Engineer: The target is the middle component of a three-component ABC system from an unclassified Bacillus, possibly just one domain of it: MSIKHIENLSLNPFFCSHILHHFLSGCNSKNAHISVMYLVLPFVFYQDTRTILVKANKKSDIYSVFFDKKENRVSLVGMQERIEFFWEYTNQSLIVGHNEEKFFVDKKITAINVVDYKQMKNIQIREYFRAAHYLGIILSKYDFKDVFIKLGVTIV

The starting binder is an 85-residue minibinder: MKILSEFFKKYISPKIFESWLEDFIEQAKNEGLTNEEVLEFLDLIEKSVERFLKRVIKNNFSDKEAIKILKKLLKIVRKFKKKFK

The two are predicted to dock like this:
């Protein structure tokens, strides 16, 4: 994956905070542990994982989406490096979203209101929001520690 | 001292923000995005900056430097939007 390509497209924290907001809106309790938030941009901004996520549905889980098919497992290669690359962008986006009152930042990040990716008319932007939404559905099916174990990544 | 003004000075200065929008527009051109698609993205960003500014005025009005920076960011995104109307 080209880091340069990702940066050129949309690493603006005002845009990225929308992605985090759609992730939380997809979560079953409309919240997530703060460490899970650091997975969102790595999954959404990488074309291979984004493409997989936009094809998901409400019944999708981490195995059916990423692990059962060899070609989809490959999309998870380099995830730890992506987490580290996006770390500061996630921090910036949390600050922006909190101050815009999209969500409240504490030990848990809680959506203040729910957003619907279907309302975004722009197809390219909507795909980012849709990917975030389904990532929220998928990851919120598990305890957050199990998510990190399944993905083989660490968040410090 | 205000945490938001330090955040903006380090991570989202007017120069950095303008550079992000220039990079987006260059990429949009290379990807063949229409003027309407570019405007939709810029409009999303403008609304977010406006919302942030309104919230800072409401909740953190004493952080005048953050307000000043946000007003500059708003002018910048509006300048870019004019190019695509």
């Amino acid at each position: 994956m080209s880091i340069k390509h990702i940066e050129n497209l949309s690493l603006n924290p005002f845009f990225c905070s929308h992605i985090l907001h759609h992730f939380l809106s997809g979560c079953n309790s409309k919240n997530a542990h703060i460490s899970v938030m650091y997975l969102v941009l790595p999954f959404v901004f990488y074309q291979d994982t984004r493409t997989i996520l936009v094809k998901a549905n409400k019944k999708s889980d981490i195995y059916s989406v990423f692990f059962d098919k060899k070609e989809n497992r490959v999309s998870l290669v380099g995830m730890q490096e992506r987490i580290e690359f996006f770390w500061e962008y996630t921090n910036q986006s949390l600050i922006v979203g909190h101050n815009e009152e999209k969500f409240f930042v504490d030990k848990k990040i809680t959506a203040i209101n729910v957003v619907d990716y279907k309302q975004m008319k722009n197809i390219q932007i909507r795909e980012y929001f849709r990917a975030a939404h389904y990532l929220g559905i998928i990851l919120s099916k598990y305890d957050f520690k199990d998510v990190f174990i399944k993905l083989g990544v660490t968040i410090v | 001292m205000k945490i938001l003004s330090e955040f903006f000075k380090k991570y989202i200065s007017p120069k950095i923000f303008e550079s992000w929008l220039e990079d987006f527009i260059e990429q949009a051109k290379n990807e063949g995005l229409t003027n309407e698609e570019v405007l939709e993205f810029l409009d999303l960003i403008e609304k977010s900056v406006e919302r942030f500014l309104k919230r800072v005025i409401k909740n953190n009005f004493s952080d005048k430097e953050a307000i000043k920076i946000l007003k500059k960011l708003l002018k910048i995104v509006r300048k870019f939007k004019k190019k695509f109307k």

What does the site look like?

Analyst: The target's Phe14 sits among nonpolar binder side chains, with Pro13 and Phe15 alongside. Binder helix 1 lies against target Gln92, Ile95 and Val96, while helix 3 runs from target Asn122 past His18 to Glu100 and Glu101. All structures and binding outcomes here are computed, not measured.

Engineer: Take binder Glu31 to Ala, Phe52 to Tyr and Arg55 to Tyr. Does this mutant undermine the baseline, our best design so far?

Analyst: Yes, predicted binding falls sharply, and no reliable pose emerges. Glu31 has no steady contact, but Phe52 touches target Phe14 and Val96, and Arg55 forms a salt bridge with target Glu101 that tyrosine cannot make. The edits' effects can't be separated.

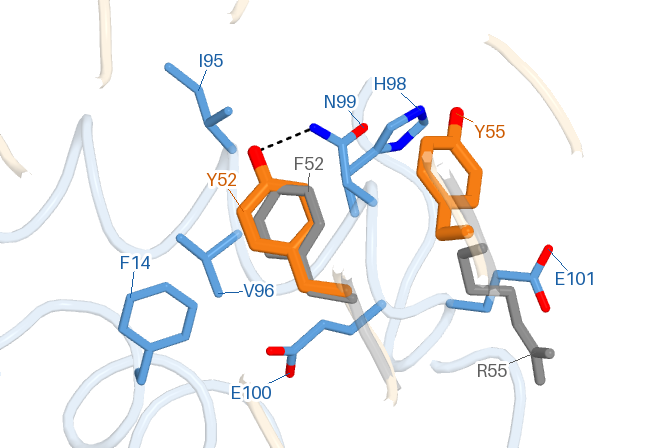
Phe52 to Tyr and Arg55 to Tyr near target Phe14, Val96 and Glu101, with old side chains gray, new ones orange and target residues blue. Only one of the repeated predictions is pictured each time, with dashes for its possible hydrogen bonds; the text follows the consensus of the predictions, so the two can differ.

Engineer: With Glu37 to Val and Leu44 to Arg, does the binder hold more tightly?

Analyst: No, modelled binding is far weaker, with the pose uncertain. Glu37 hydrogen-bonds to target Asn122 through its backbone, which valine could also do. Leu44 rests against target Phe15 and His18, where a charge may be hard to bury.

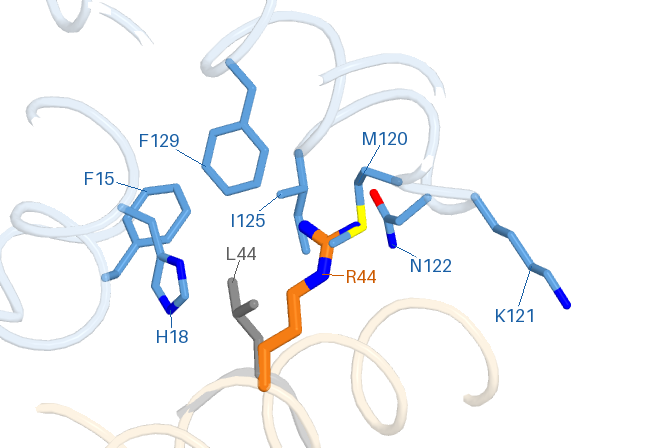
Leu44 to Arg, laid onto the earlier pose, near target Phe15, His18 and Phe129.

Engineer: How would you label Leu44 to Met, Ser48 to Asn and Asn60 to Ala: beneficial, detrimental or neutral?

Analyst: Strongly detrimental in the prediction, leaving no trustworthy placement. Asn60 lacks a steady contact. Ser48 touches target Phe14 and hydrogen-bonds to His18, so a larger residue might crowd that spot, especially with Leu44 changing nearby.

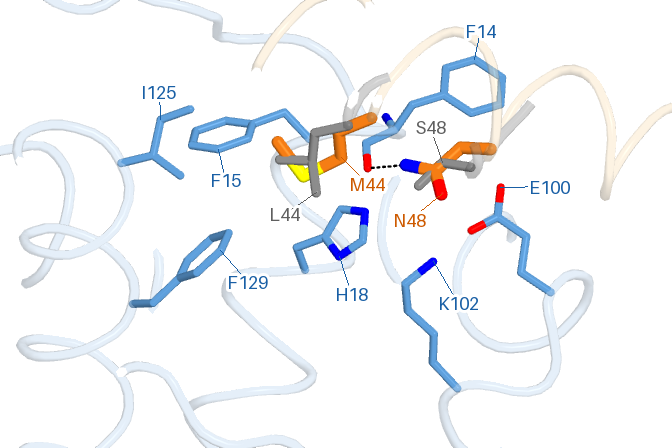
Ser48 to Asn and Leu44 to Met beside target Phe14, Phe15 and His18.

Engineer: Do Glu40 to Asp, Leu44 to Ser and Arg55 to Ser improve binding?

Analyst: No, they make predicted binding much worse, and the pose is unresolved. Each shortens a contacting side chain: Glu40 at target Asn122, Leu44 at Phe15 and His18, and Arg55 at Glu101. The combined loss of reach may be responsible.

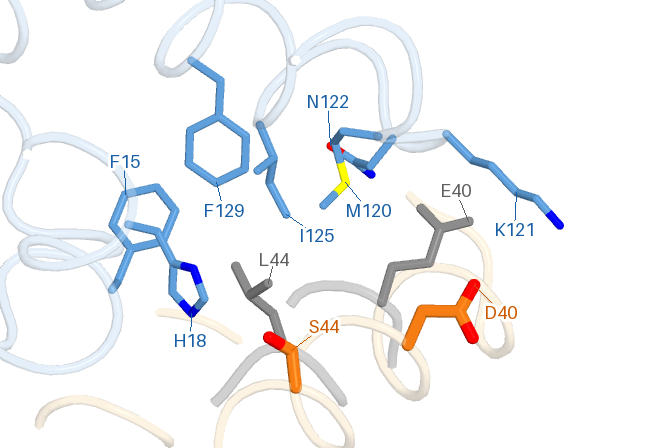
Leu44 to Ser and Glu40 to Asp near target Phe15, His18 and Asn122.

Engineer: Is the interaction likely to be reinforced by Leu4 to Val, Asp23 to Pro and Leu73 to Glu?

Analyst: No, it is expected to be badly undermined, with no dependable pose. Leu4 touches target Asn99, and Asp23 only grazes Asn8. Proline could disrupt binder helix 2, while glutamate puts a charge where Leu73 meets target Phe14.

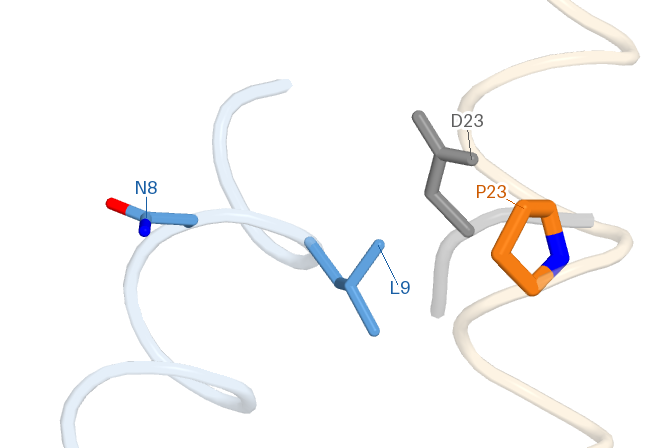
Asp23 to Pro near target Asn8 and Leu9.

Engineer: Does Phe7 to Leu, on its own, undercut what the baseline does well?

Analyst: Yes, by a large predicted margin. Phe7, in helix 1, spans target Gln92, Ile95 and Val96, whereas leucine reaches only Ile95. Binder Tyr11 gains a hydrogen bond to target Glu88, but in this setting that apparently can't offset the lost coverage.

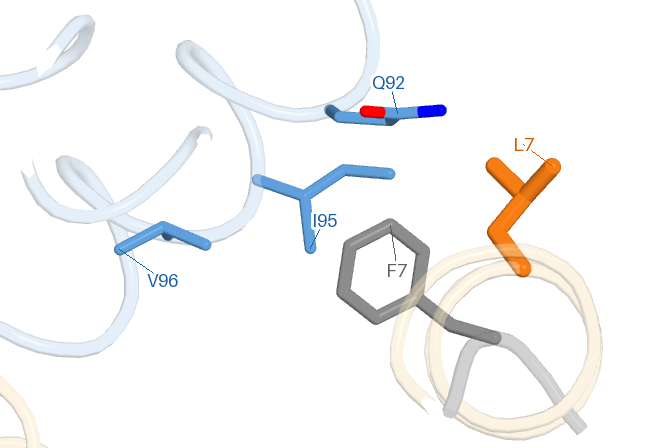
Phe7 to Leu against target Gln92, Ile95 and Val96.

Engineer: Does a mutant with Phe7 to Tyr, Leu33 to Ile and Asn59 to Gln bind more tightly?

Analyst: No, computed binding is far weaker. Tyr7 also keeps only target Ile95, so an aromatic ring doesn't guarantee the fit. Gln59 loses Asn59's hydrogen bond to target Glu101, and position 33 still just brushes Gln124. New contacts with target His98 appear, but binder Glu37's backbone bond to Asn122 goes.

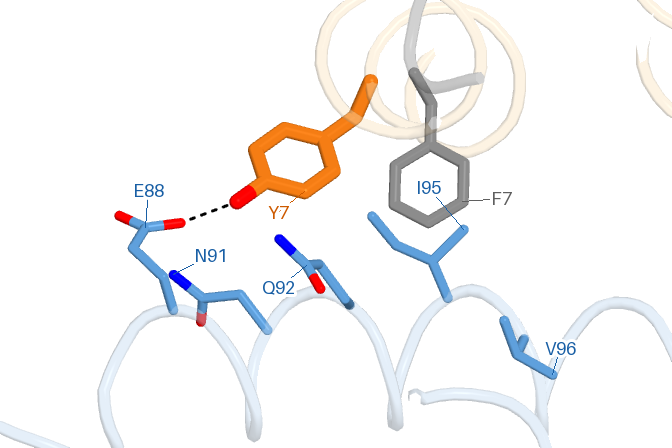
Phe7 to Tyr near target Gln92, Ile95 and Val96.

Engineer: Is Phe52 to Val beneficial, detrimental or neutral?

Analyst: Beneficial, as predicted. In helix 3, Phe52 touches target Phe14, Val96, Asn99 and Glu100, while valine keeps Phe14 and Glu100. Lost contacts don't explain a gain, though a compact side chain may let the helix settle more comfortably. This mutant becomes the baseline.

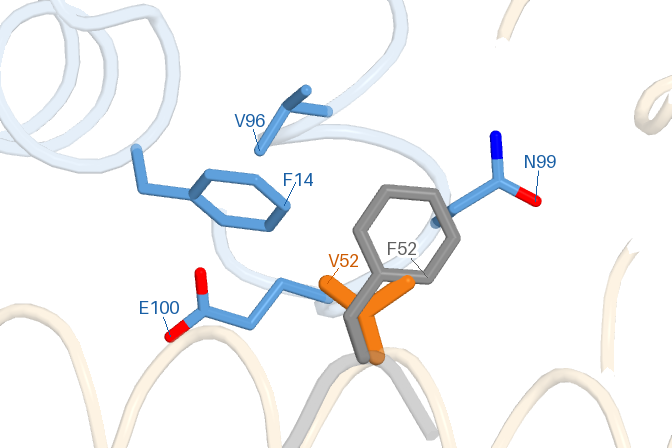
Phe52 to Val among target Phe14, Val96, Asn99 and Glu100.

Engineer: Is binding improved by Phe7 to Thr, Ile12 to Arg and Ile45 to Leu?

Analyst: No, the prediction is much worse and gives no credible pose. Threonine removes Phe7's broad face. Ile12, in a loop, covers target Pro13 and Phe14, an unlikely home for a charge, and Ile45 meets Phe14 and Phe15. Any of these changes could matter.

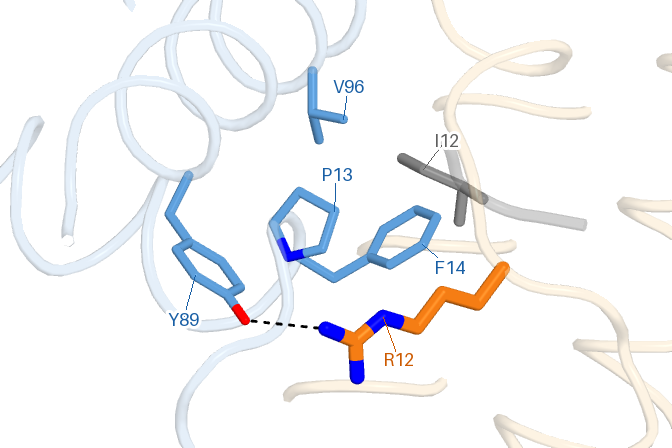
Ile12 to Arg beside target Pro13 and Phe14.

Engineer: Is Val52 to Tyr likely to strengthen the interaction?

Analyst: No, it is predicted to weaken it greatly. Tyrosine keeps target Phe14, reaches Val96 and hydrogen-bonds to Asn99, but leaves Glu100, and binder Leu4 loses Asn99. With valine ahead of both aromatic residues, I infer that bulk is unwelcome here, even when it brings a hydrogen bond.

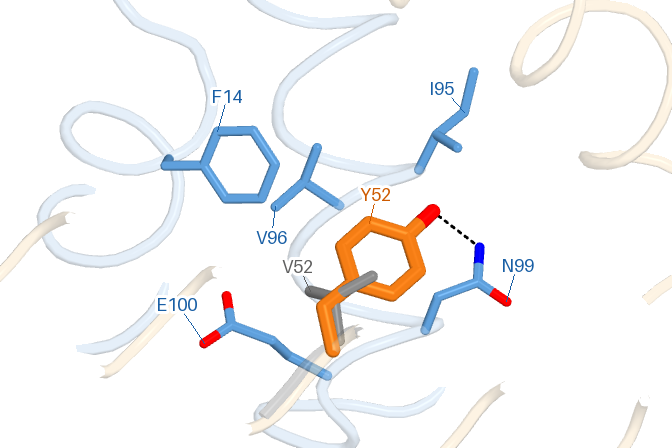
Val52 to Tyr near target Phe14, Val96, Asn99 and Glu100.

Engineer: Do Ile16 to Lys and Leu33 to Gln undermine the baseline?

Analyst: No, they build on its predicted binding. Position 16 has no steady contact either way. In a loop, Leu33 only skims target Gln124, whereas glutamine hydrogen-bonds to Asn122. Binder Glu40 shifts from Asn122 to Met120 and the Lys121 backbone, and Leu44 loses Phe15. A polar side chain plausibly suits this edge, though neither edit is isolated. Both join the baseline.

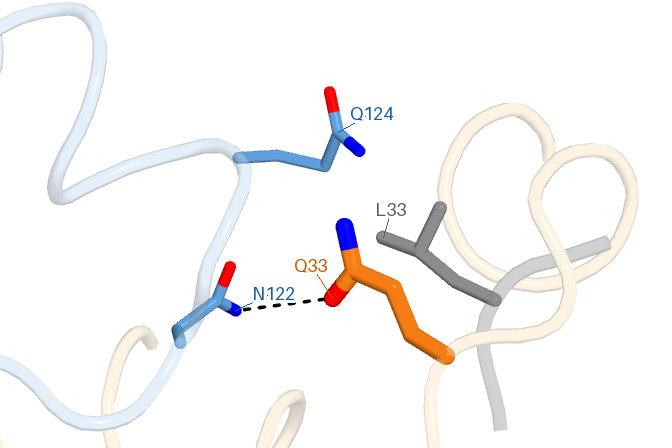
Leu33 to Gln beside target Asn122 and Gln124.

Engineer: Does combining Phe7 to Leu with Arg55 to Ser give tighter binding?

Analyst: No, modelled binding is essentially unchanged, so the baseline stays. Leucine now holds target Gln92 as well as Ile95, missing Val96. Ser55 gives up the Glu101 salt bridge but hydrogen-bonds to the Asn99 backbone. Leucine's earlier cost therefore seems to depend on context, and that salt bridge looks dispensable here.

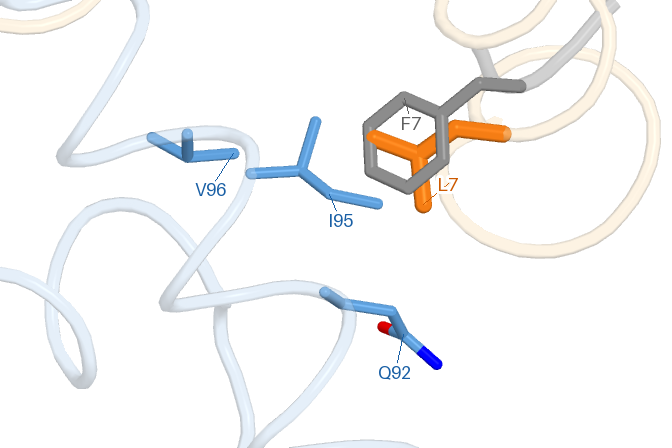
Phe7 to Leu by target Gln92, Ile95 and Val96.

Engineer: Which label fits Leu4 to Ile, Phe17 to Gly and Leu44 to Arg?

Analyst: Detrimental, heavily so in the prediction, with no settled pose. Leu4 hardly reaches target Asn99 in this baseline. Glycine removes Phe17's contact with target Phe14 and may loosen helix 2, while arginine brings charge to Leu44's place against His18 and Phe129.

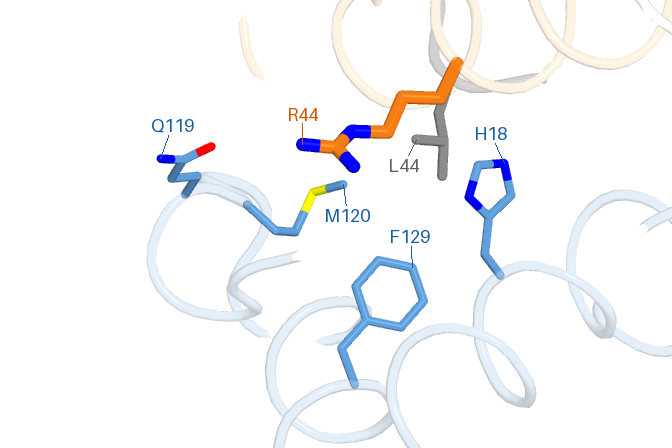
Leu44 to Arg near target His18 and Phe129.

Engineer: Do Tyr11 to Phe, Gln27 to Glu and Glu37 to Lys help binding?

Analyst: No, they make computed binding far worse. Phe11 still touches target Gln92, and Glu27 loses only a faint contact with Asn8. Lys37 stays against target Asn122 but loses the backbone hydrogen bond. Its positive charge near target Lys121 might contribute, but these modest contact changes don't fully explain the drop.

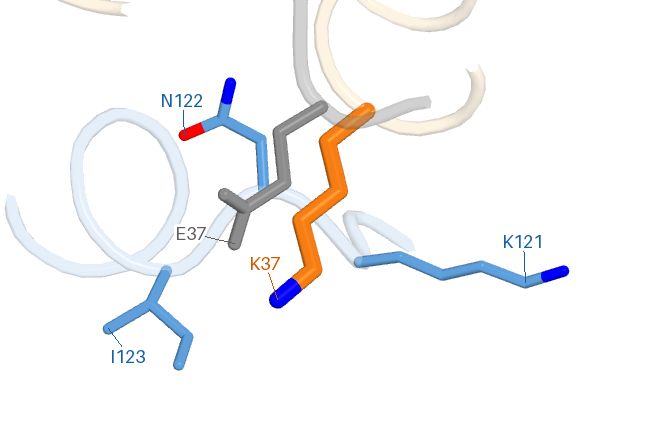
Glu37 to Lys beside target Lys121, Asn122 and Ile123.

Engineer: Are Trp20 to Tyr, Phe41 to Tyr and Lys58 to Arg likely to reinforce the interaction?

Analyst: Yes, it is predicted to be reinforced. Tyr20 keeps tryptophan's contacts with target Leu11, Asn12 and Pro13, and its backbone now hydrogen-bonds to Ser10. Tyr41 retains target Phe15 and Ile125. Arg58 forms a salt bridge with Glu101, where lysine has no steady contact. Binder Phe8 also reaches Phe14, and Leu44 regains Phe15. The gain may come from adding polar links while preserving packing, and the edits carry forward together.

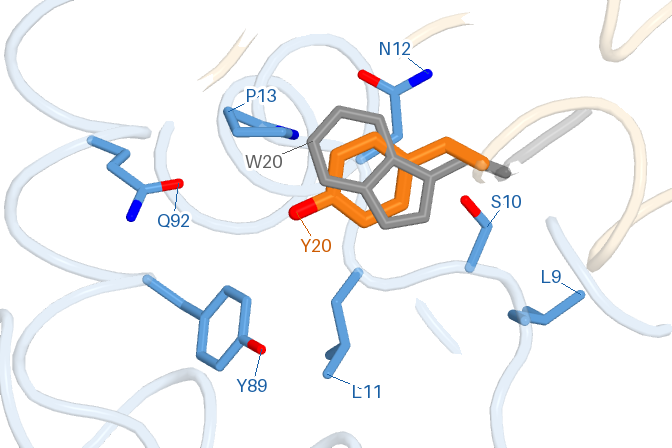
Trp20 to Tyr along target Ser10, Leu11, Asn12 and Pro13.

Engineer: Do Glu37 to Thr and Val49 to Met undermine this baseline?

Analyst: Yes, predicted binding drops steeply. Thr37 trades the backbone bond for side-chain hydrogen bonds to target Asn122 and Gln124, and Met49 still touches Phe14. However, binder Phe17 loses Phe14, and Tyr20 loses Ser10 and Asn12. The longer methionine may displace helix 2, though the edits aren't tested separately.

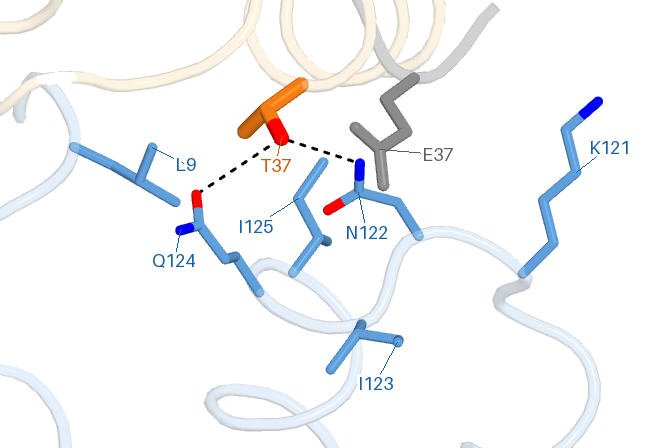
Glu37 to Thr near target Asn122 and Gln124.

Engineer: Which design comes out best overall?

Analyst: The one carrying Ile16 to Lys, Trp20 to Tyr, Leu33 to Gln, Phe41 to Tyr, Phe52 to Val and Lys58 to Arg. It is predicted to bind far better than the start, with a confidently modelled interface. Its sequence is: MKILSEFFKKYISPKKFESYLEDFIEQAKNEGQTNEEVLEYLDLIEKSVERVLKRVIRNNFSDKEAIKILKKLLKIVRKFKKKFK

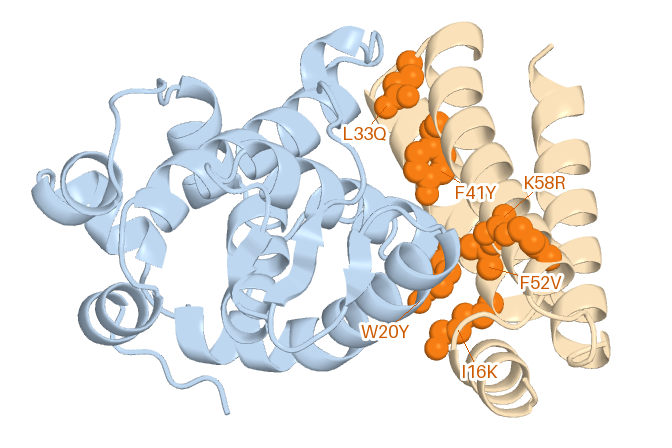
The whole final complex, with the target pale blue, the binder pale orange and side chains that differ from the start as orange spheres.

Engineer: So what does this target want from a binder?

Analyst: The predictions favor nonpolar cover for target Phe14, from binder Phe8, Ile12, Phe17, Ile45, Val49 and Leu73. Beside it, they favor an aromatic residue at 41 and leucine at 44 against target Phe15, with a small Ser48 bonding to His18. Phenylalanine is the safest choice at binder position 7, and compact valine does best at 52.

Around the rim, they favor Tyr20 along target Ser10 to Pro13, polar Gln33, Glu37 and Glu40 near target Asn122, and arginine near Glu101. They disfavor bulk at 52 and, less certainly because those edits come in groups, charges in the nonpolar centre, proline or glycine in helix 2, and replacing Glu37 or Leu44. An extra hydrogen bond is not expected to pay if the surrounding packing suffers.